# Shaping a minibinder against sigma-70

The starting design is a 90-residue helical minibinder directed at the RNA polymerase subunit sigma-70 from Gammaproteobacteria. The structures and binding effects described here may be plausible, but all are computed rather than measured.

Target sequence: MDKDKLINNFWPRLSRIASTYEVIPELRQELVQEMAIAIWQSLNSFRGDSSVETFMYKVSHNIGVSHIKKQVKQIRTTNEDYNILNTPSLEQKATNEQNLKRLMKAIWQLPLIQRQIITLYLDGVKQQDIAEIVGMSENNIAVKISRAKKLLAQLMSNG

Starting design: SESDEEIQLRHANIAPSVIRKFGRGNRRIRNEFRAGKISRREARRRLKSLYRRAKRQYRIQRKYLGAGSDLIFFLGDVLRRIQKLYDELA

Computed backbone of the complex, before any changes:
């Protein structure tokens, strides 16, 4: 298996995964780096039980969960973190950036499990693979995806 | 003497810690500046020093790991992040 470009090609997806776990852009970039290194170190242990993409998603989300745990212990949830999400103009570009900002704000209001599920779903990950990544049965995951979509739609209309 | 494969493996084993070191250094400088512990000029000076050291490691590691290595891509990302913060503090 040629590993030299595997993570490079996955890098944009790491940025989206990291957004599940970190709102502060500079810390999110550091989290992407930790995810990437963890994947790179773990690929020697990959045995082909799943697709390499599913494996990389699992490693990334595990690192993200660890990141959340460290944040809680450090008491990093502050008004400043919420203010960053509510700051007008994080980017000075077209209406698409305003819609992305609204979407990210809505996703961040979801419980963690719903955030994980919806970001994987929006990334095009198959339902069966989402179930494996988050550690749920396929039956349970279909219900959770439907619920996450409903919650997200409600948050987008309210905001 | 060490074979090309052994040299490459040794540098691949070292590169993750090097990447993390420079990433943490960048975060530390940012946090100290935002906390008011160092001036803008001092932060820029430290970032310039950090960038030079990271660039030296990038060149060393690129020589042994090759330009297409994921680890070299990760080091390049750290360099870009250091430069970005330096420019933001201009």
């Amino acid at each position: 298996m040629d590993k030299d470009k595997l993570i490079n090609n996955f890098w944009p997806r790491l940025s989206r995964i990291a957004s599940t776990y970190e709102v502060i852009p500079e810390l999110r970039q550091e989290l992407v780096q930790e995810m990437a290194i963890a994947i790179w170190q773990s690929l020697n242990s990959f045995r082909g039980d799943s697709s390499v993409e599913t494996f990389m998603y699992k490693v990334s989300h595990n690192i993200g969960v660890s990141h959340i745990k460290k944040q809680v212990k450090q008491i990093r949830t502050t008004n400043e973190d919420y203010n960053i999400l509510n700051t007008p103009s994080l980017e000075q570009k077209a209406t698409n950036e305003q819609n992305l900002k609204r979407l990210m704000k809505a996703i961040w209001q979801l419980p963690l499990i719903q955030r994980q599920i919806i970001t994987l779903y929006l990334d095009g990950v198959k339902q069966q693979d989402i179930a494996e990544i988050v550690g749920m049965s396929e039956n349970n995951i279909a219900v959770k995806i439907s619920r996450a979509k409903k919650l997200l739609a409600q948050l987008m209309s309210n905001g | 003497s060490e074979s090309d494969e052994e040299i490459q493996l040794r540098h691949a084993n070292i590169a993750p810690s090097v990447i993390r070191k420079f990433g943490r250094g960048n975060r530390r400088i940012r946090n100290e500046f935002r906390a008011g512990k160092i001036s803008r000029r001092e932060a820029r000076r430290r970032l310039k020093s950090l960038y030079r050291r990271a660039k030296r490691q990038y060149r060393i590691q690129r020589k042994y790991l090759g330009a297409g290595s994921d680890l070299i891509f990760f080091l390049g990302d750290v360099l870009r992040r250091i430069q970005k913060l330096y420019d933001e503090l201009a």

The binder rests its first and third helices on a helical surface of the target. On helix 1, A12, P16 and I19 cover target W40, I37 and Q33, while R20, R27, R30 and R34 form salt bridges along an acidic strip made of target E34, E30 and E26. On helix 3, L71, F73 and F74 meet a largely hydrophobic patch that includes target I7, W11, A36, I37 and W40.

Each mutant is made from and compared with the baseline, the best design so far.

## 1. D70I

Binder D70, on helix 3, lies against target D4 and I7 and shares a backbone hydrogen bond with D4. With isoleucine here, the mutant is predicted to bind better and becomes the baseline.

I70 keeps these contacts and also reaches target W40, while some packing shifts elsewhere. The swap probably helps by removing a negative charge beside target D4 and offering a nonpolar surface to I7 and W40.

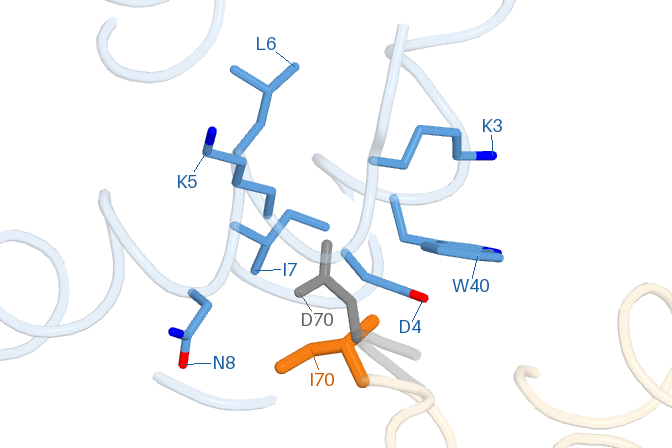
D70I beside target D4, I7 and W40, with the old side chain gray, the new one orange and target residues blue. In every panel, a dashed line is a polar contact in that particular model; the discussion ignores those that don't recur across predictions.

## 2. S69R+F74Y

Binder S69, in a loop, grazes target D4. F74 sits among target W11, A36 and I37, with a backbone hydrogen bond to Q33. The pair is predicted to diminish binding sharply and is dropped.

The mutant cannot be placed reliably on the target, so its contacts are unknown. Burying a tyrosine hydroxyl among nonpolar groups could be costly, but the bulky arginine may also contribute.

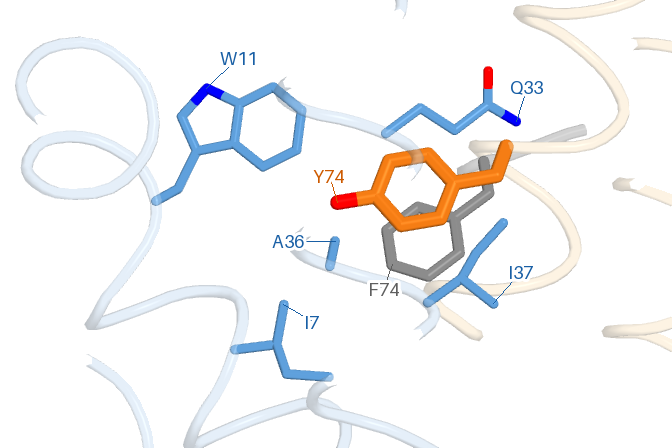
F74Y with target I7, W11, Q33, A36 and I37.

## 3. P16V+R81N

Binder P16 touches target I37 and Q41, and binder R81 hydrogen-bonds to target Q33. This mutant is predicted to bind worse, so the baseline stands.

V16 touches only target I37, and N81 makes no lasting contact. Binder I19 and R20 also lose hold of target I37, and R20 gives up a hydrogen bond to target Q41. The sparser interface or asparagine's low helix propensity may be responsible, but the swaps cannot be judged separately.

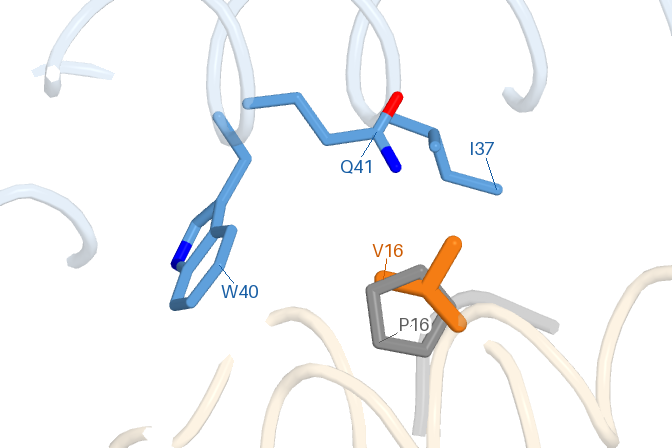
P16V with target I37, W40 and Q41.

## 4. R20Y

Binder R20 forms a salt bridge with target E34, leans on I37 and hydrogen-bonds to Q41. The tyrosine mutant is predicted to bind far worse, and arginine stays.

Y20 still lies against target E34 and I37 but offers no positive charge, which is the likeliest cause. Contacts also lapse between binder I19 and target Q33, and between binder F73 and target W11.

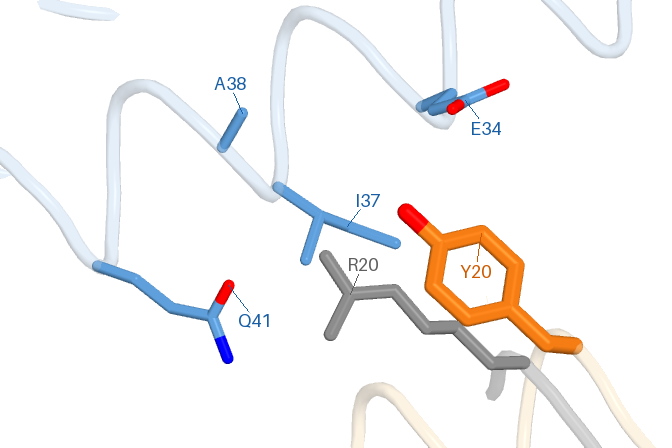
R20Y with target E34, I37, A38 and Q41.

## 5. P16I+G23T

On helix 1, P16 rests on target I37 and Q41, whereas G23 has no regular partner. Together the swaps are predicted to boost binding, and both enter the baseline.

I16 spans target I37, W40 and Q41, while T23 meets target E30 and hydrogen-bonds to Q33. These gains seem to outweigh the contacts lost by binder I19 and R20, and R20 keeps its salt bridge. Replacing proline and glycine may also steady the helix. Either swap could supply the benefit.

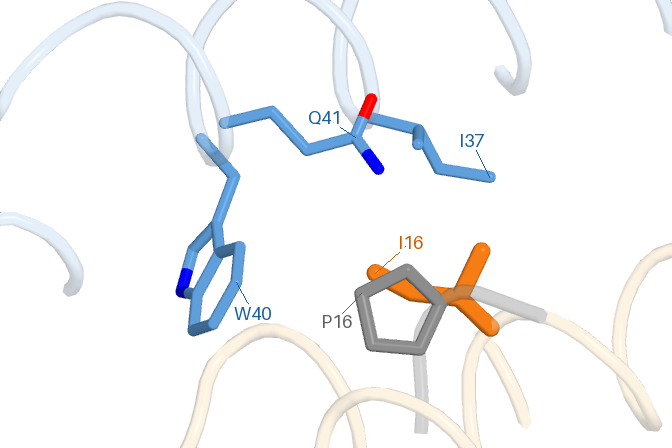
P16I with target I37, W40 and Q41.

## 6. I16F+G68S

Binder I16 lies across target I37, W40 and Q41, and G68, in a binder loop, brushes target D4. The mutant is predicted to bind much worse and is set aside.

No dependable model of the complex emerges. A rigid phenyl ring may be too large for position 16, or the loop may need the flexibility of glycine.

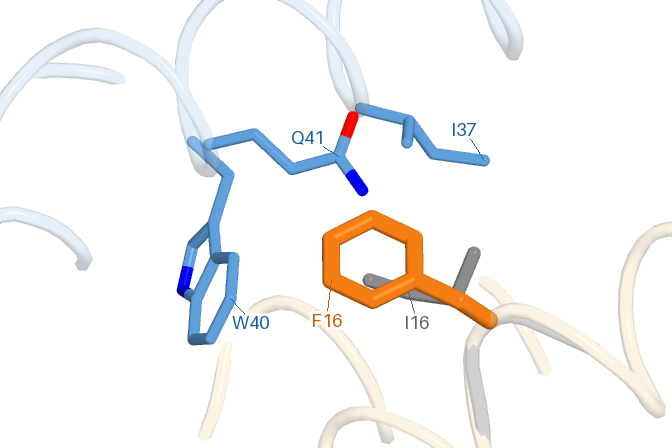
I16F laid onto the earlier design's pose, with target I37, W40 and Q41.

## 7. A12E+Q61E

Binder A12 touches target W40, while Q61, on helix 2, makes no sustained contact. Predicted binding is about the same, and neither swap is kept.

E12 still meets target W40, and E61 finds no partner. Glutamate may be tolerated at position 12 because its methylene groups can touch the ring while its charge stays in solvent.

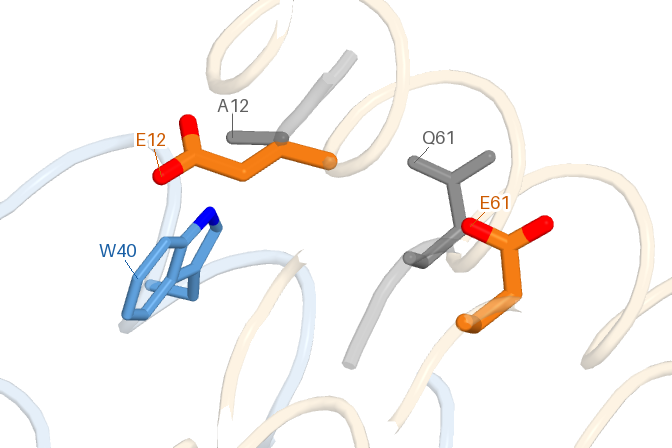
A12E+Q61E with target W40.

## 8. F74L+D77N

Binder F74 nestles against target W11, A36 and I37, and binder D77 has no steady partner in this baseline. The mutant is predicted to bind better, and both swaps are carried forward.

L74 touches the same residues and N77 skims target W11, while binder I70 loses its packing against target D4 and N8. The contacts alone do not explain the gain. Leucine may fit the patch more comfortably, or a neutral residue may be preferable near the tryptophan.

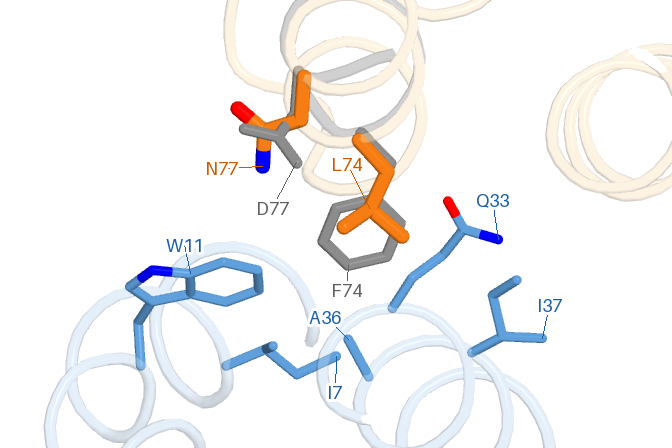
F74L+D77N with target I7, W11, Q33, A36 and I37.

## 9. S3T+L71F

Binder S3 is a loop residue with no stable target contact, and binder L71 lies against target W40. The swaps leave predicted binding essentially unchanged, so the baseline holds.

T3 stays free, and F71 keeps the tryptophan contact. Binder L74 gains target Q33, but binder I16 loses target W40, suggesting that the larger ring redistributes packing without improving it.

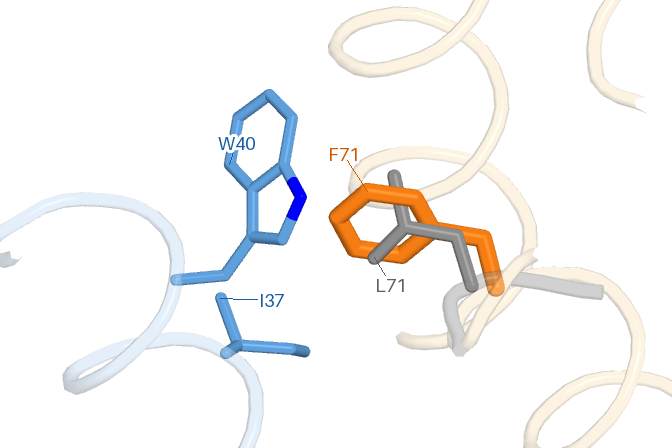
L71F with target I37 and W40.

## 10. I16V+T23S

Binder I16 covers target I37, W40 and Q41, and binder T23 touches target E30 and hydrogen-bonds to Q33. Each swap removes a methyl group. The mutant is predicted to bind about as well as the baseline and is not adopted.

V16 retains only target I37, and S23 only the hydrogen bond. The extra packing therefore seems dispensable, and the gain in mutant 5 may owe more to that bond or to a steadier helix.

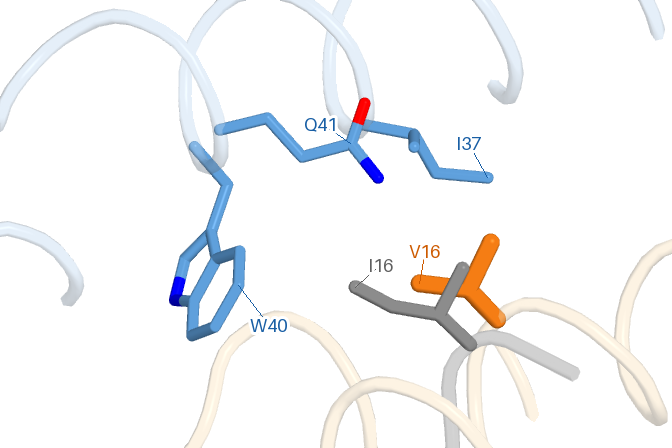
I16V with target I37, W40 and Q41.

## 11. K55F

Binder K55, on helix 2, has no consistent contact with the target. No appreciable change in binding is predicted, and lysine stays.

F55 finds no partner either, so its added hydrophobic surface presumably goes unused.

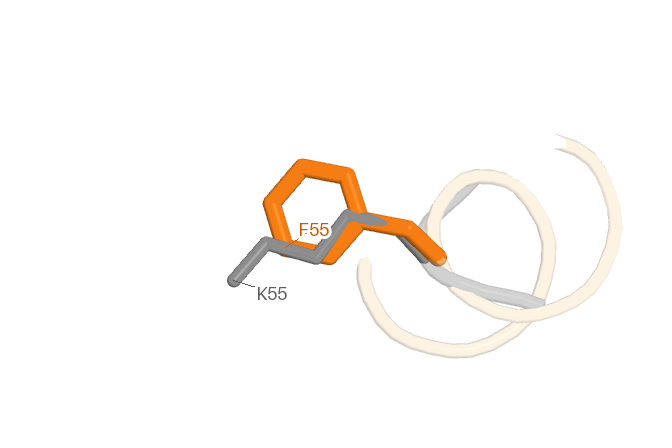
K55F, with no target residue close enough to be drawn.

## 12. R34K+F73Y

Binder R34 makes a salt bridge with target E26, and binder F73 rests on target W11. Predicted binding stays level, and the baseline is retained.

Y73 preserves the aromatic contact. K34 loses the salt bridge, and binder E88 now sits near the like-charged target E26. The bridge appears to matter little, perhaps because water screens charges at this end of the interface.

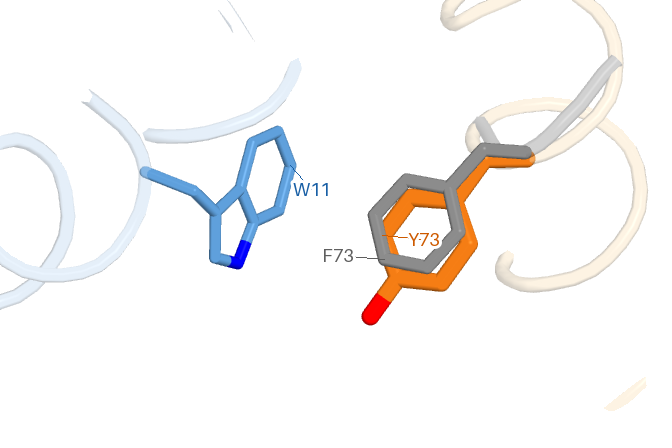
F73Y with target W11.

## 13. R81L

Binder R81 lies along target Q29 and hydrogen-bonds to Q33. Leucine is predicted neither to boost nor to diminish binding noticeably, and it is not kept.

L81 has no lasting contact, so arginine's interactions seem to add little here. A hydrogen bond often brings only a small net gain when both partners could bond to water instead.

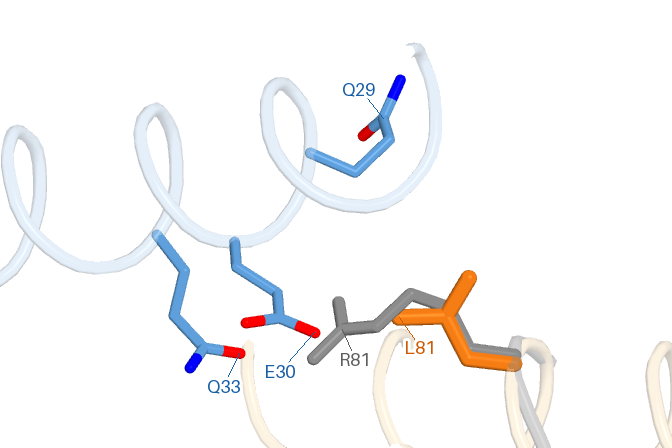
R81L with target Q29, E30 and Q33.

## 14. F73L+L74F

Binder F73 and L74 both touch target W11, and L74 also meets target A36 and I37. Exchanging their side chains is predicted to diminish binding, so the baseline keeps its arrangement.

L73 leaves target W11 and only grazes N8, while F74 has the same partners as leucine did. Either the lost aromatic contact or crowding at position 74 could account for the result.

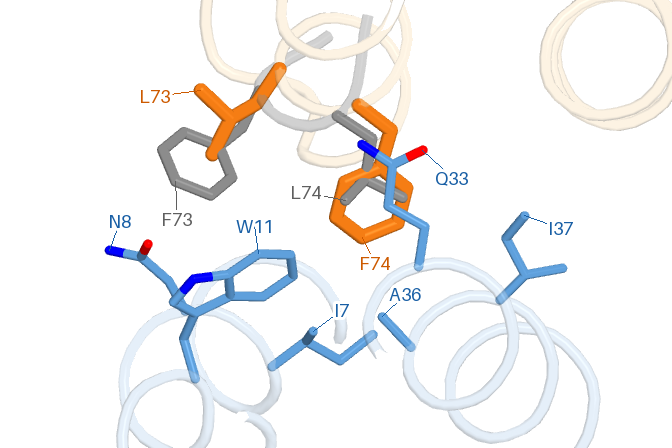
F73L+L74F with target I7, N8, W11, Q33, A36 and I37.

## 15. F73N

Binder F73 sets its ring against target W11. With asparagine in its place, predicted binding is about the same, and the swap is not taken up.

N73 merely brushes target N8, but binder I70 now reaches target W11 and binder L74 reaches target Q33, which may compensate. Since the ring at position 73 can be spared, L74F is the likelier cause of the decline in mutant 14, although it is never tested alone.

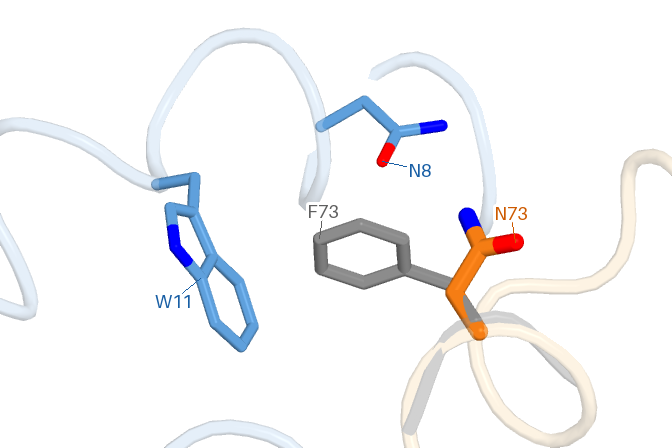
F73N with target N8 and W11.

## The best design and what the target favors

The best design is mutant 8, which carries P16I+G23T+D70I+F74L+D77N. It is predicted to bind far better than the starting design, and its interface is modelled with confidence.

Final design: SESDEEIQLRHANIAISVIRKFTRGNRRIRNEFRAGKISRREARRRLKSLYRRAKRQYRIQRKYLGAGSILIFLLGNVLRRIQKLYDELA

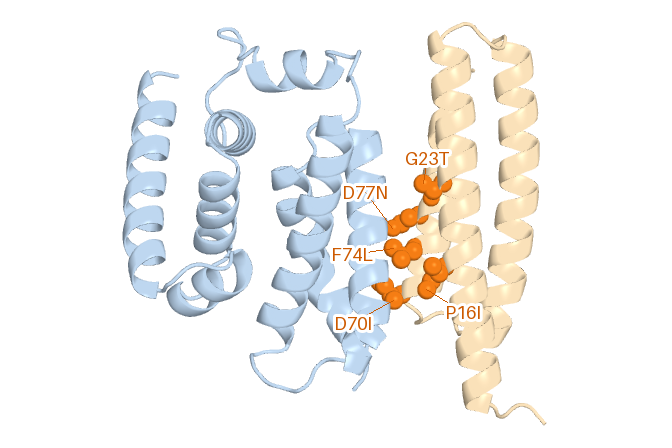
The final complex, with the target pale blue, the binder pale orange and the side chains that differ from the start as orange spheres.

The predictions favor medium-sized aliphatic side chains over the target's hydrophobic patch. Isoleucine at binder position 70, against target I7 and W40, has the most direct support. Leucine at 74 against target W11, A36 and I37, and isoleucine or valine at 16 against target I37, are supported only by paired swaps. The same holds for a neutral residue at 77 and for threonine or serine at 23, bonded to target Q33.

Along the acidic strip, the predictions favor keeping binder R20 paired with target E34. Binder R27 and R30 pair with target E30 but are untested. Binder positions 12, 34, 71 and 73 can accept other side chains, as can 81 in the case of leucine, and the swaps on helix 2 bring no predicted gain. The changes to avoid are tyrosine at 20 and, less certainly, aromatic rings at 16 or 74 and larger residues at loop positions 68 and 69.